# Nanobody substitutions against a pyridoxamine 5'-phosphate oxidase family protein

The target is a pyridoxamine 5'-phosphate oxidase family protein from Propionibacteriaceae.

Target sequence: MTTADDLTQALDEAQSWQFLTEHRIGRLAIVIGGEPDIFPVNYVVDGRSIVFRTAEGSKMLAVALGGRMAFQVDEWDHTGAVSVLAHGTARELGPGEIQSVEQLGLTPWVATLKVHWVRLEVDEIAGRAFAFGPEPEDFHPLG

Starting nanobody, numbered sequentially along the chain: EVQLVESGGGVVQPGGSLRLSCVASRITDDPFSVAWYRQTPGNQRDWLATIFHGGTTIYADSVKGRFTVSRDNAKNTVYLQMNSLRPEDTALYYCRDSFGRYWGQGTLVTVSS

This is the structural model for those sequences.
């Protein structure tokens, strides 16, 4: 018999990074003056780091440089869910790095003329997967 | 619309192997996950393994190390490789995808000497 503990499993590091490469939008968590904020970002994975663009003057840019941040991506459907959480420290990219990352196809949602490229250097990453057990036959939620 | 059909069951000796297949009856470009289950008479279906559409896999403790799930995207097929089979693995085996609304007929695996 499958137990509840069987239905929730930790991913190893390789699985967690592979999951991040399959997605393009994540959630960046920051702390400003003790207050947490969460922002959606369009990102790419580059090695063991996460790269995104942000507008000049944005609240996210002011905090991201040199700050410790968390980054999260998930997916779910009727069979289960996967969630990956990464922690790291952000820095701004130099011009040569920007050229390299542009080849990875990062495209922001917001069209701005002046953007900053930020790299989250990841030092902790953890993933979890959740399997949903079978529902009884004939049971259908309101749909 | 999309249905999955289980196949590959049969009779095998303890310690033997079988590979089950879970084939989509219609092709779709939508991402989907597949989960494998098994059932003995008078009991609920037990979850065995899931392969998520991104390739992540997880397994129930009872089969970890013995069963492996994999996907062949070109054939729209998910496999359950079962090794080191034991008599208690005897069951009707089912797969279901992330769009599944009902159970198929399953494929019977019998492990006996």
């Amino acid at each position: 018999m499958t137990t509840a503990d069987d239905l929730t499993q930790a991913l190893d590091e390789a699985q967690s990074w592979q999951f991040l490469t399959e997605h393009r939008i994540g959630r960046l968590a920051i702390v400003i003056g003790g207050e947490p904020d969460i922002f959606p970002v369009n990102y790419v994975v580059d090695g063991r780091s996460i790269v995104f663009r942000t507008a000049e003057g944005s609240k996210m840019l002011a905090v991201a440089l040199g700050g410790r941040m968390a980054f999260q991506v998930d997916e779910w459907d009727h069979t289960g869910a996967v969630s990956v959480l990464a922690h790291g420290t952000a820095r701004e990219l130099g011009p040569g790095e920007i050229q390299s990352v542009e080849q990875l196809g990062l495209t922001p949602w917001v069209a701005t003329l002046k953007v900053h490229w930020v790299r989250l250097e990841v030092d902790e990453i953890a993933g979890r997967a959740f399997a949903f057990g079978p529902e009884p036959e004939d049971f259908h939620p309101l749909g | 619309e999309v249905q999955l059909v289980e196949s590959g069951g049969g009779v095998v000796q303890p310690g033997g192997s079988l590979r089950l297949s879970c084939v989509a009856s219609r092709i779709t470009d939508d991402p989907f996950s597949v989960a494998w289950y098994r059932q003995t008479p008078g009991n609920q279906r037990d979850w065995l393994a899931t392969i998520f559409h991104g390739g992540t896999t997880i397994y129930a403790d009872s089969v970890k190390g013995r069963f492996t799930v994999s996907r062949d995207n070109a054939k729209n097929t998910v496999y359950l490789q079962m090794n080191s089979l034991r008599p208690e693995d005897t069951a009707l085996y089912y797969c279901r995808d992330s769009f599944g609304r009902y159970w198929g007929q399953g494929t019977l695996v019998t492990v006996s000497s």

Every structure and binding outcome here comes from computation, and none has been measured.

## The target's strands and their edge

Is the p.Ile58Phe mutant predicted to be a stronger or weaker binder than the starting design, our baseline? Much weaker. In the binder's CDR2, Ile58 rests against Gln9, Ala129 and Ala131 on the target's strands. With phenylalanine there, no reliable pose emerges. Alanines offer a close, shallow surface, which probably leaves too little room for a rigid ring.

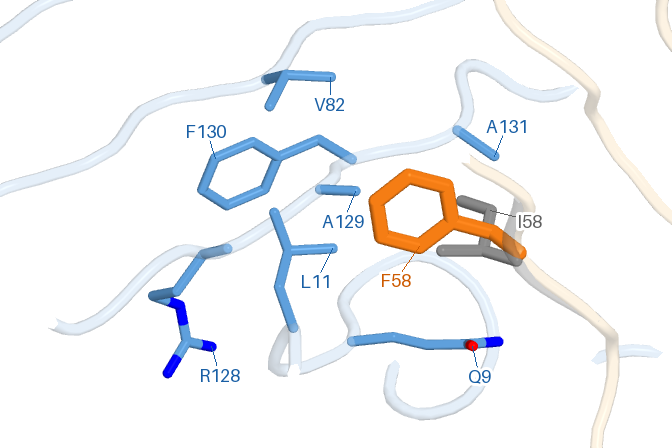
The p.Ile58Phe mutant laid onto the earlier pose near target Gln9, Ala129 and Ala131, with the old side chain gray, the new one orange and target residues blue. Throughout, dashed lines are the polar contacts of just the one model drawn; the description keeps to bonds found in a majority of the models.

Relative to the baseline, is p.Phe52Leu modelled as a tighter or looser binder? Looser. Phe52, also in CDR2, lies across the target's Gly80, Ala81, Val82 and Ala129, and the mutant cannot be placed with confidence. Leucine is still hydrophobic, but it may cover these small residues less well than a broad, flat ring does.

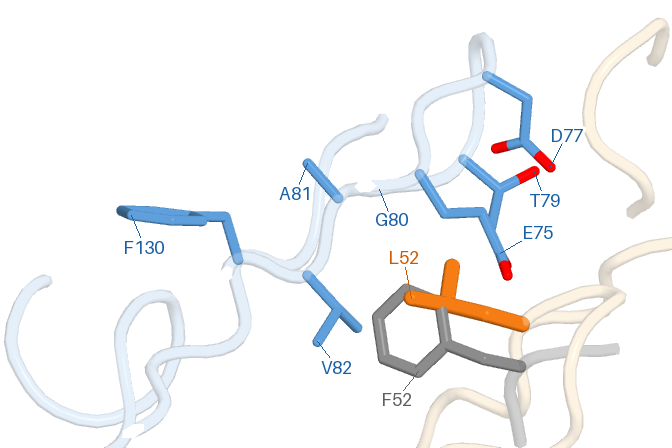
The p.Phe52Leu substitution with target Gly80, Ala81 and Val82.

Is p.Ile58Tyr expected to outperform the baseline at binding? No, it underperforms by a wide margin. Isoleucine's fit against target Gln9, Ala129 and Ala131 gives way to an uncertain pose. Tyrosine adds a hydroxyl to the ring already tried here, so bulk is again the likely problem.

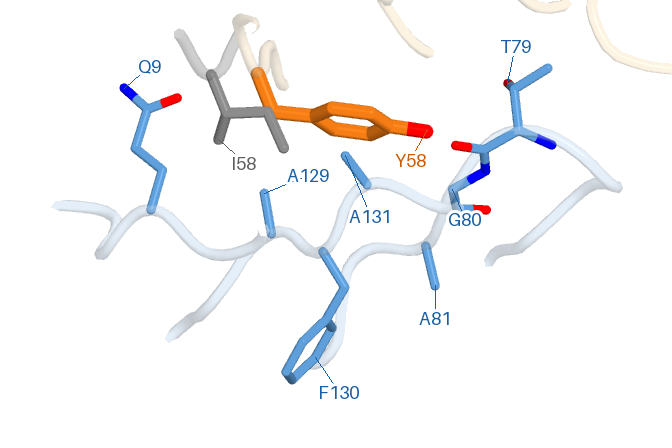
The p.Ile58Tyr substitution with target Gln9, Ala129 and Ala131.

Does the nanobody bind better in the model with p.Phe52His? No, far worse, and it has no dependable pose. Histidine keeps a flat ring, but a smaller and more polar one. The target patch from Gly80 to Val82 has no polar side chains to pair with it, which suggests that flatness alone is not enough.

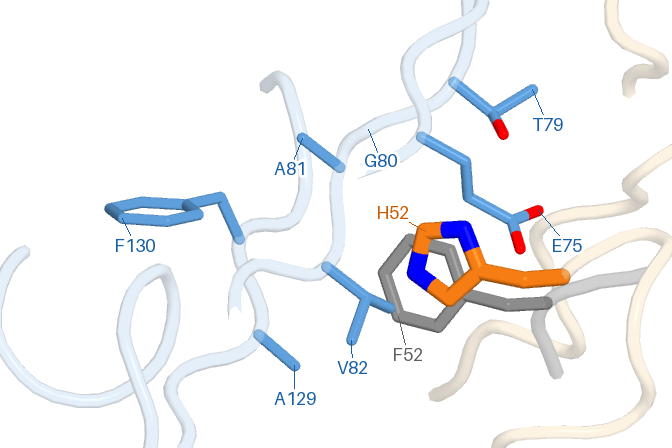
The p.Phe52His substitution with target Gly80, Ala81, Val82 and Ala129.

Is predicted binding worse after p.Ser33Thr? Yes, it is worse. Ser33, in the binder's CDR1, hydrogen-bonds to target Asp77 and touches Thr79. Threonine retains a hydroxyl, yet the pose becomes uncertain. Its extra methyl group may crowd the site or turn the hydroxyl away from its partner.

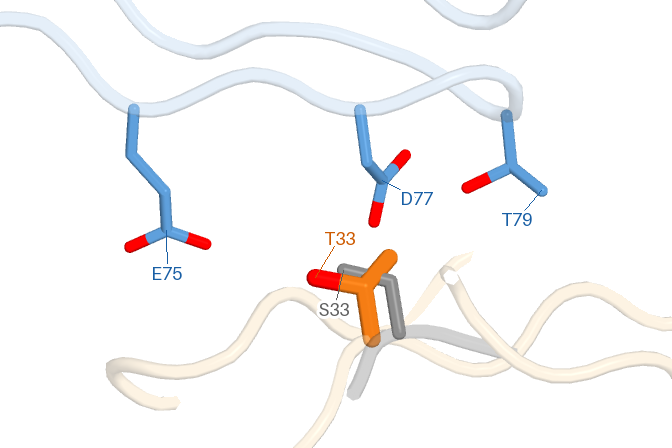
The p.Ser33Thr substitution with target Glu75, Asp77 and Thr79.

## The target's helix and the neighboring strand

Does p.Thr56Ile, in CDR2, make a stronger or weaker binder in the prediction? Stronger. The binder's threonine touches target Leu11 and Val82, whereas isoleucine keeps Leu11, leaves Val82 and reaches Gln15 and Phe19 on the helix. A longer, nonpolar side chain plausibly suits these largely hydrophobic neighbors. Farther away, binder Ser98 gains a hydrogen bond to target Asp77 and a backbone-to-backbone one with His78. This mutant becomes the baseline.

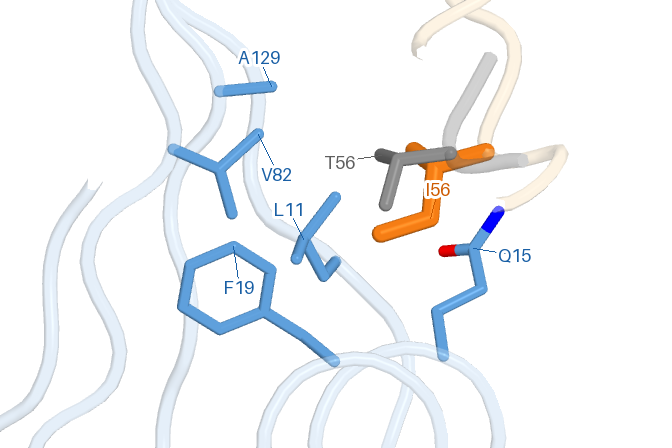
The p.Thr56Ile substitution with target Leu11, Gln15, Phe19 and Val82.

Is the computed binding of p.Ser33Asp tighter or looser than that of this baseline? Looser. The binder gives up serine's hydrogen bond to target Asp77 and its contact with Thr79, and puts a negative charge near both Glu75 and Asp77. Repulsion is the likely cost. Binder Ile56 regains target Val82, but Ala35 loses Thr79 and Ser98 loses its backbone bond with His78.

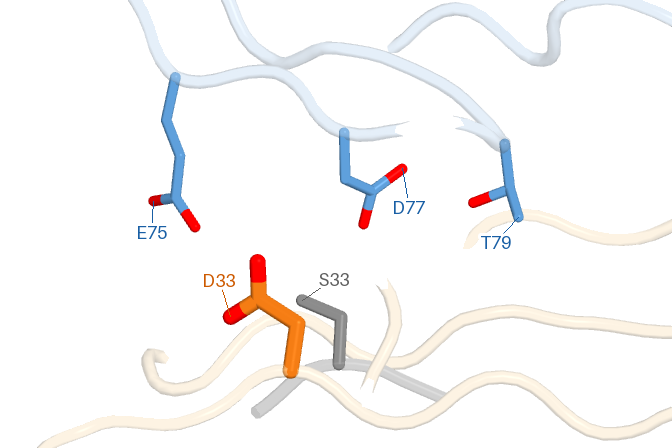
The p.Ser33Asp substitution with target Glu75, Asp77 and Thr79.

Should p.Phe52Asn outperform the baseline, according to the model? No, it falls far short. Where phenylalanine covers target Gly80, Ala81, Val82 and Ala129, asparagine yields no trustworthy arrangement. Its short, polar amide probably offers too little hydrophobic surface, and burying it would cost hydrogen bonds to water.

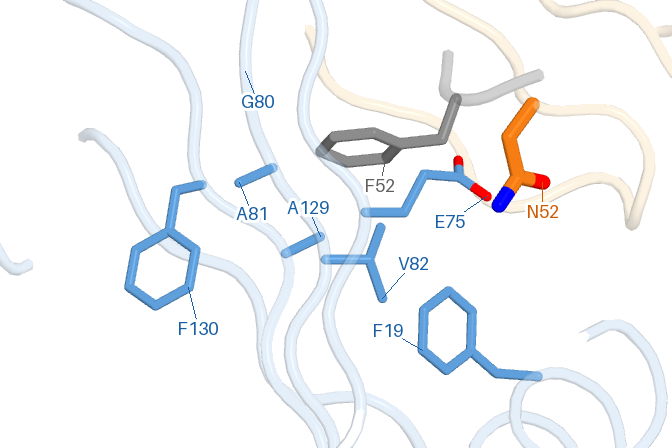
The p.Phe52Asn substitution with target Gly80, Ala81, Val82 and Ala129.

Is the nanobody predicted to bind better with p.Gly54His? No, about the same. This CDR2 glycine only grazes target Gln18 and Glu22. Histidine settles against target Phe19 and Val82, and binder Ile56 also picks up Val82. There is evidently room for a ring, but the added contacts bring no clear benefit, and the baseline keeps Gly54.

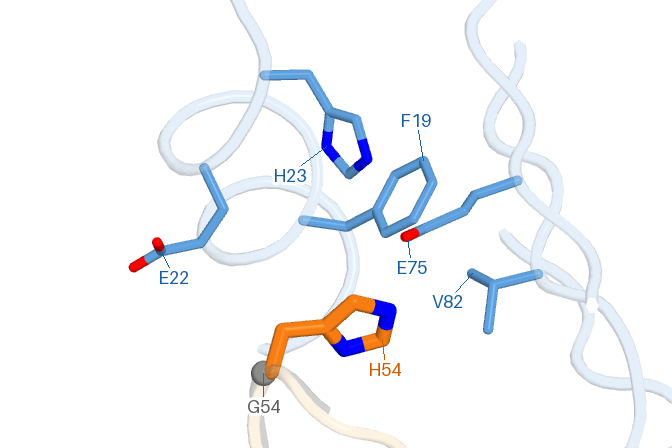
The p.Gly54His substitution with target Phe19, Glu22 and Val82.

## The target's strand face and His78 loop

Is the nanobody a worse binder in the model after p.Ile58Val? Yes, it binds worse. Valine, one carbon shorter, still touches target Gln9 but no longer reaches Ala129 or Ala131. Binder Ser98 also loses its hydrogen bond to target Asp77. Together with the aromatic mutants, this suggests a narrow size window that isoleucine fills.

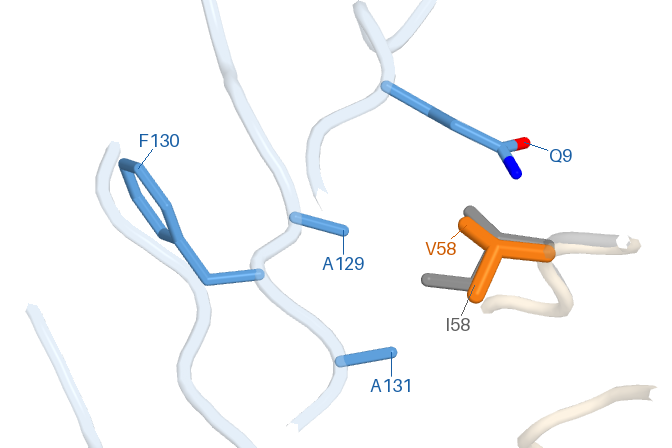
The p.Ile58Val substitution with target Gln9, Ala129 and Ala131.

Is p.Asp97Met, in CDR3, expected to bind more strongly or more weakly than the baseline? More weakly. The binder's aspartate only brushes target His78 and Thr79, and methionine only brushes Thr79, so direct contacts explain little. Neighboring Ser98 loses its hydrogen bond to target Asp77, hinting that Asp97 may help shape the binder's loop.

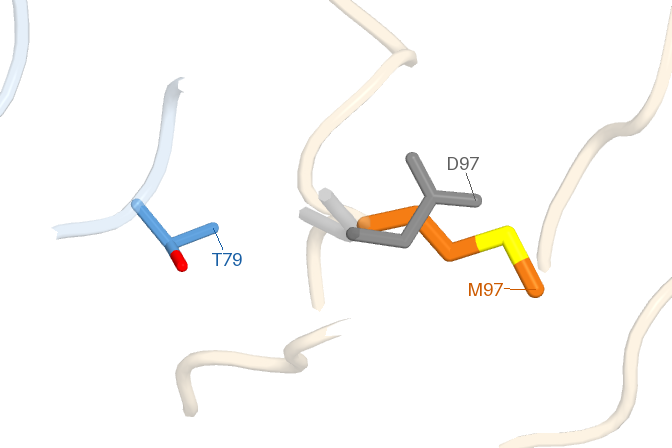
The p.Asp97Met substitution with target Thr79.

Does p.Phe52Gly give tighter or looser predicted binding? Far looser. Glycine removes the whole side chain that covers target Gly80, Ala81, Val82 and Ala129, and no convincing pose remains. Of the replacements tried here, leucine costs least, consistent with a need for a large hydrophobic surface.

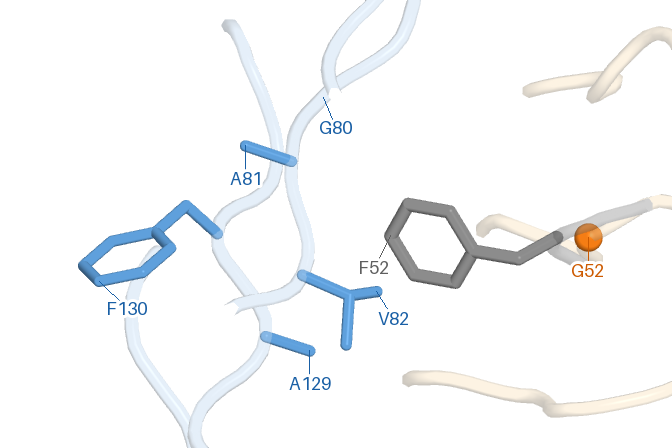
The p.Phe52Gly mutant laid onto the earlier pose near target Gly80, Ala81, Val82 and Ala129.

Does p.Ser33Val outperform the baseline in the computation? No, it underperforms badly, with no reliable pose. Valine is branched like threonine but lacks the hydroxyl that serine offers to target Asp77. Since threonine and aspartate also lose ground, the site appears to want a side chain that is small, uncharged and able to donate a hydrogen bond.

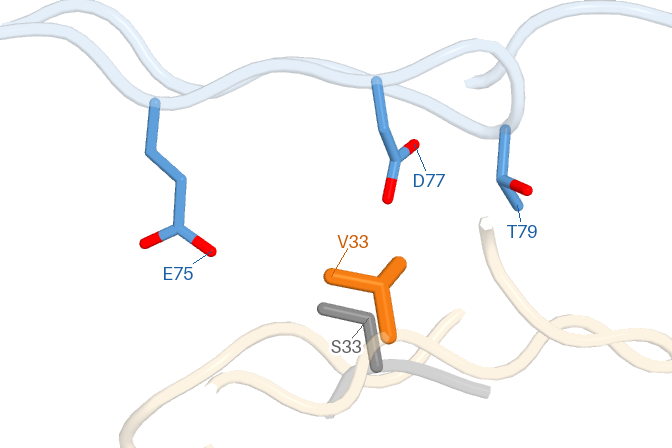
The p.Ser33Val substitution with target Glu75, Asp77 and Thr79.

Is binding predicted to be better with p.Ile58Tyr when the baseline carries Ile56? No, far worse. The mutant again has no secure pose to replace isoleucine's fit on target Gln9, Ala129 and Ala131. The change at binder position 56 apparently makes no extra room for a ring.

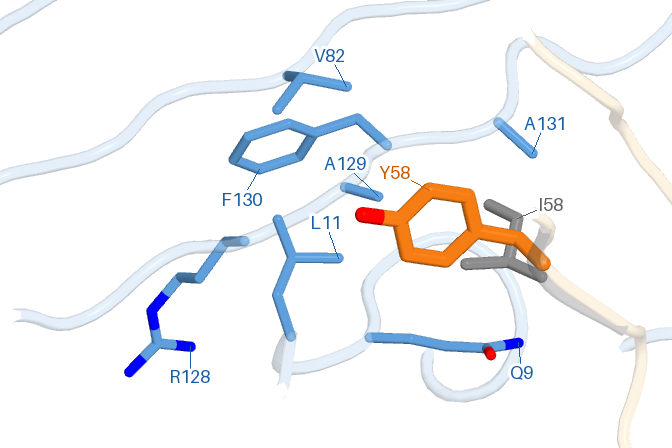
The p.Ile58Tyr mutant laid onto the earlier pose near target Gln9, Ala129 and Ala131.

Is modelled binding worse after p.Ser98Gly, in CDR3? No, it is better. Glycine gives up serine's hydrogen bond and packing with target Asp77 but keeps the backbone bond with His78. Meanwhile, binder Phe32 gains contact with target Phe19, Glu75 and Trp76. Binder Ser33 and Ala35 lose their packing on target Thr79, and His53 loses its hydrogen bond to Glu75.

One reading is that a small, flexible glycine lets the binder's loops resettle, and that Phe32's new packing outweighs the losses. The baseline now carries p.Thr56Ile/p.Ser98Gly.

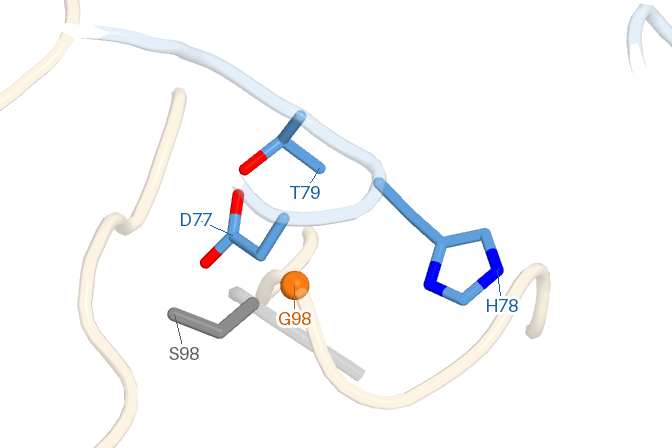
The p.Ser98Gly substitution with target Asp77, His78 and Thr79.

## The target's acidic patch

Is the p.His53Arg mutant a stronger or weaker binder by prediction? Stronger. In the baseline, this CDR2 histidine only skims target Glu22. Arginine forms a salt bridge with Glu75, and its length and positive charge seem well matched to this acidic area. The backbones of binder Ser33 and Gly98 also gain hydrogen bonds to target Thr79, although binder Asp46 loses its contacts with target Met1 and Thr2. Arg53 joins the baseline.

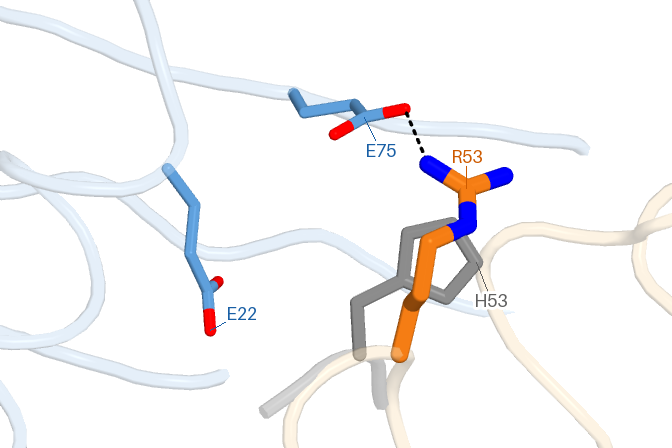
The p.His53Arg substitution with target Glu22 and Glu75.

Relative to that baseline, is p.Phe32Glu expected to bind more tightly or more loosely? Much more loosely. Phe32, in CDR1, nestles among target Phe19, Glu75, Trp76, Asp77, Ala81 and Val82, and its backbone hydrogen-bonds to Asp77. Glutamate loses all of this and brings a like charge close to Asp77.

Binder Ser33 also loses hydrogen bonds to target Asp77, Thr79 and Gly80. New contacts from binder Ala35 to target Thr79 and from Gly54 to Gln18 do not compensate. Lost packing and repulsion probably both contribute, and the baseline keeps Phe32.

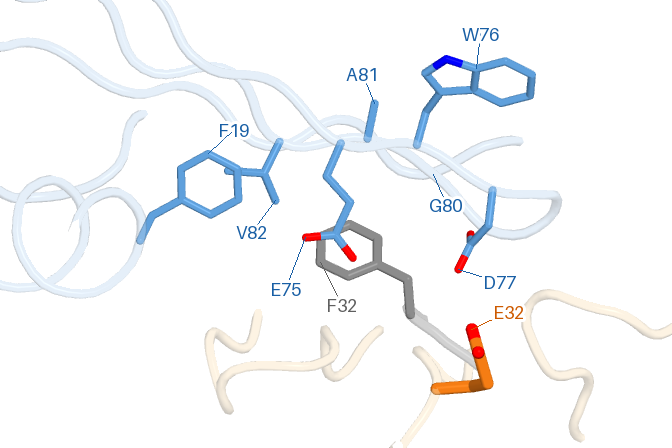
The p.Phe32Glu substitution with target Phe19, Glu75, Trp76, Asp77 and Val82.

## What the target wants from a binder

The best design is p.His53Arg/p.Thr56Ile/p.Ser98Gly. It has a confidently modelled interface and is predicted to bind far better than the starting nanobody.

Its sequence: EVQLVESGGGVVQPGGSLRLSCVASRITDDPFSVAWYRQTPGNQRDWLATIFRGGITIYADSVKGRFTVSRDNAKNTVYLQMNSLRPEDTALYYCRDGFGRYWGQGTLVTVSS

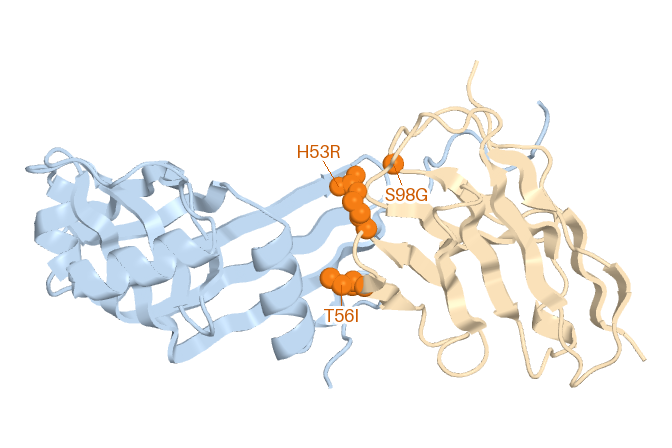
The whole final complex, with the target pale blue, the binder pale orange and the side chains that differ from the start as orange spheres.

The predictions favor a hydrophobic core of closely matched shapes. Binder Phe52 covers the target's small strand residues, Phe32 sits beside target Phe19 and Trp76, and Ile58 fits against Ala129 and Ala131. Isoleucine is also preferred to threonine at binder position 56, where it finally touches target Leu11, Gln15 and Val82.

Around that core, they favor polar groups that complement the target's acids: binder Arg53 for Glu75 and a small Ser33 hydroxyl for Asp77. Glycine at binder position 98 keeps the backbone bonded to target His78 and Thr79, and Asp97 is better retained than changed to methionine. Binder position 54 accepts glycine or histidine.

The binder's framework contributes too, with Trp47 on target Asp6, Leu7 and Ala131, and Tyr37, Arg45 and Trp103 on Pro134. These positions are never varied, so their preferences remain unknown.

On the binder, the predictions argue against negative charge at 32 or 33, branched side chains at 33, smaller or more polar residues at 52, and either an aromatic ring or a shorter side chain at 58.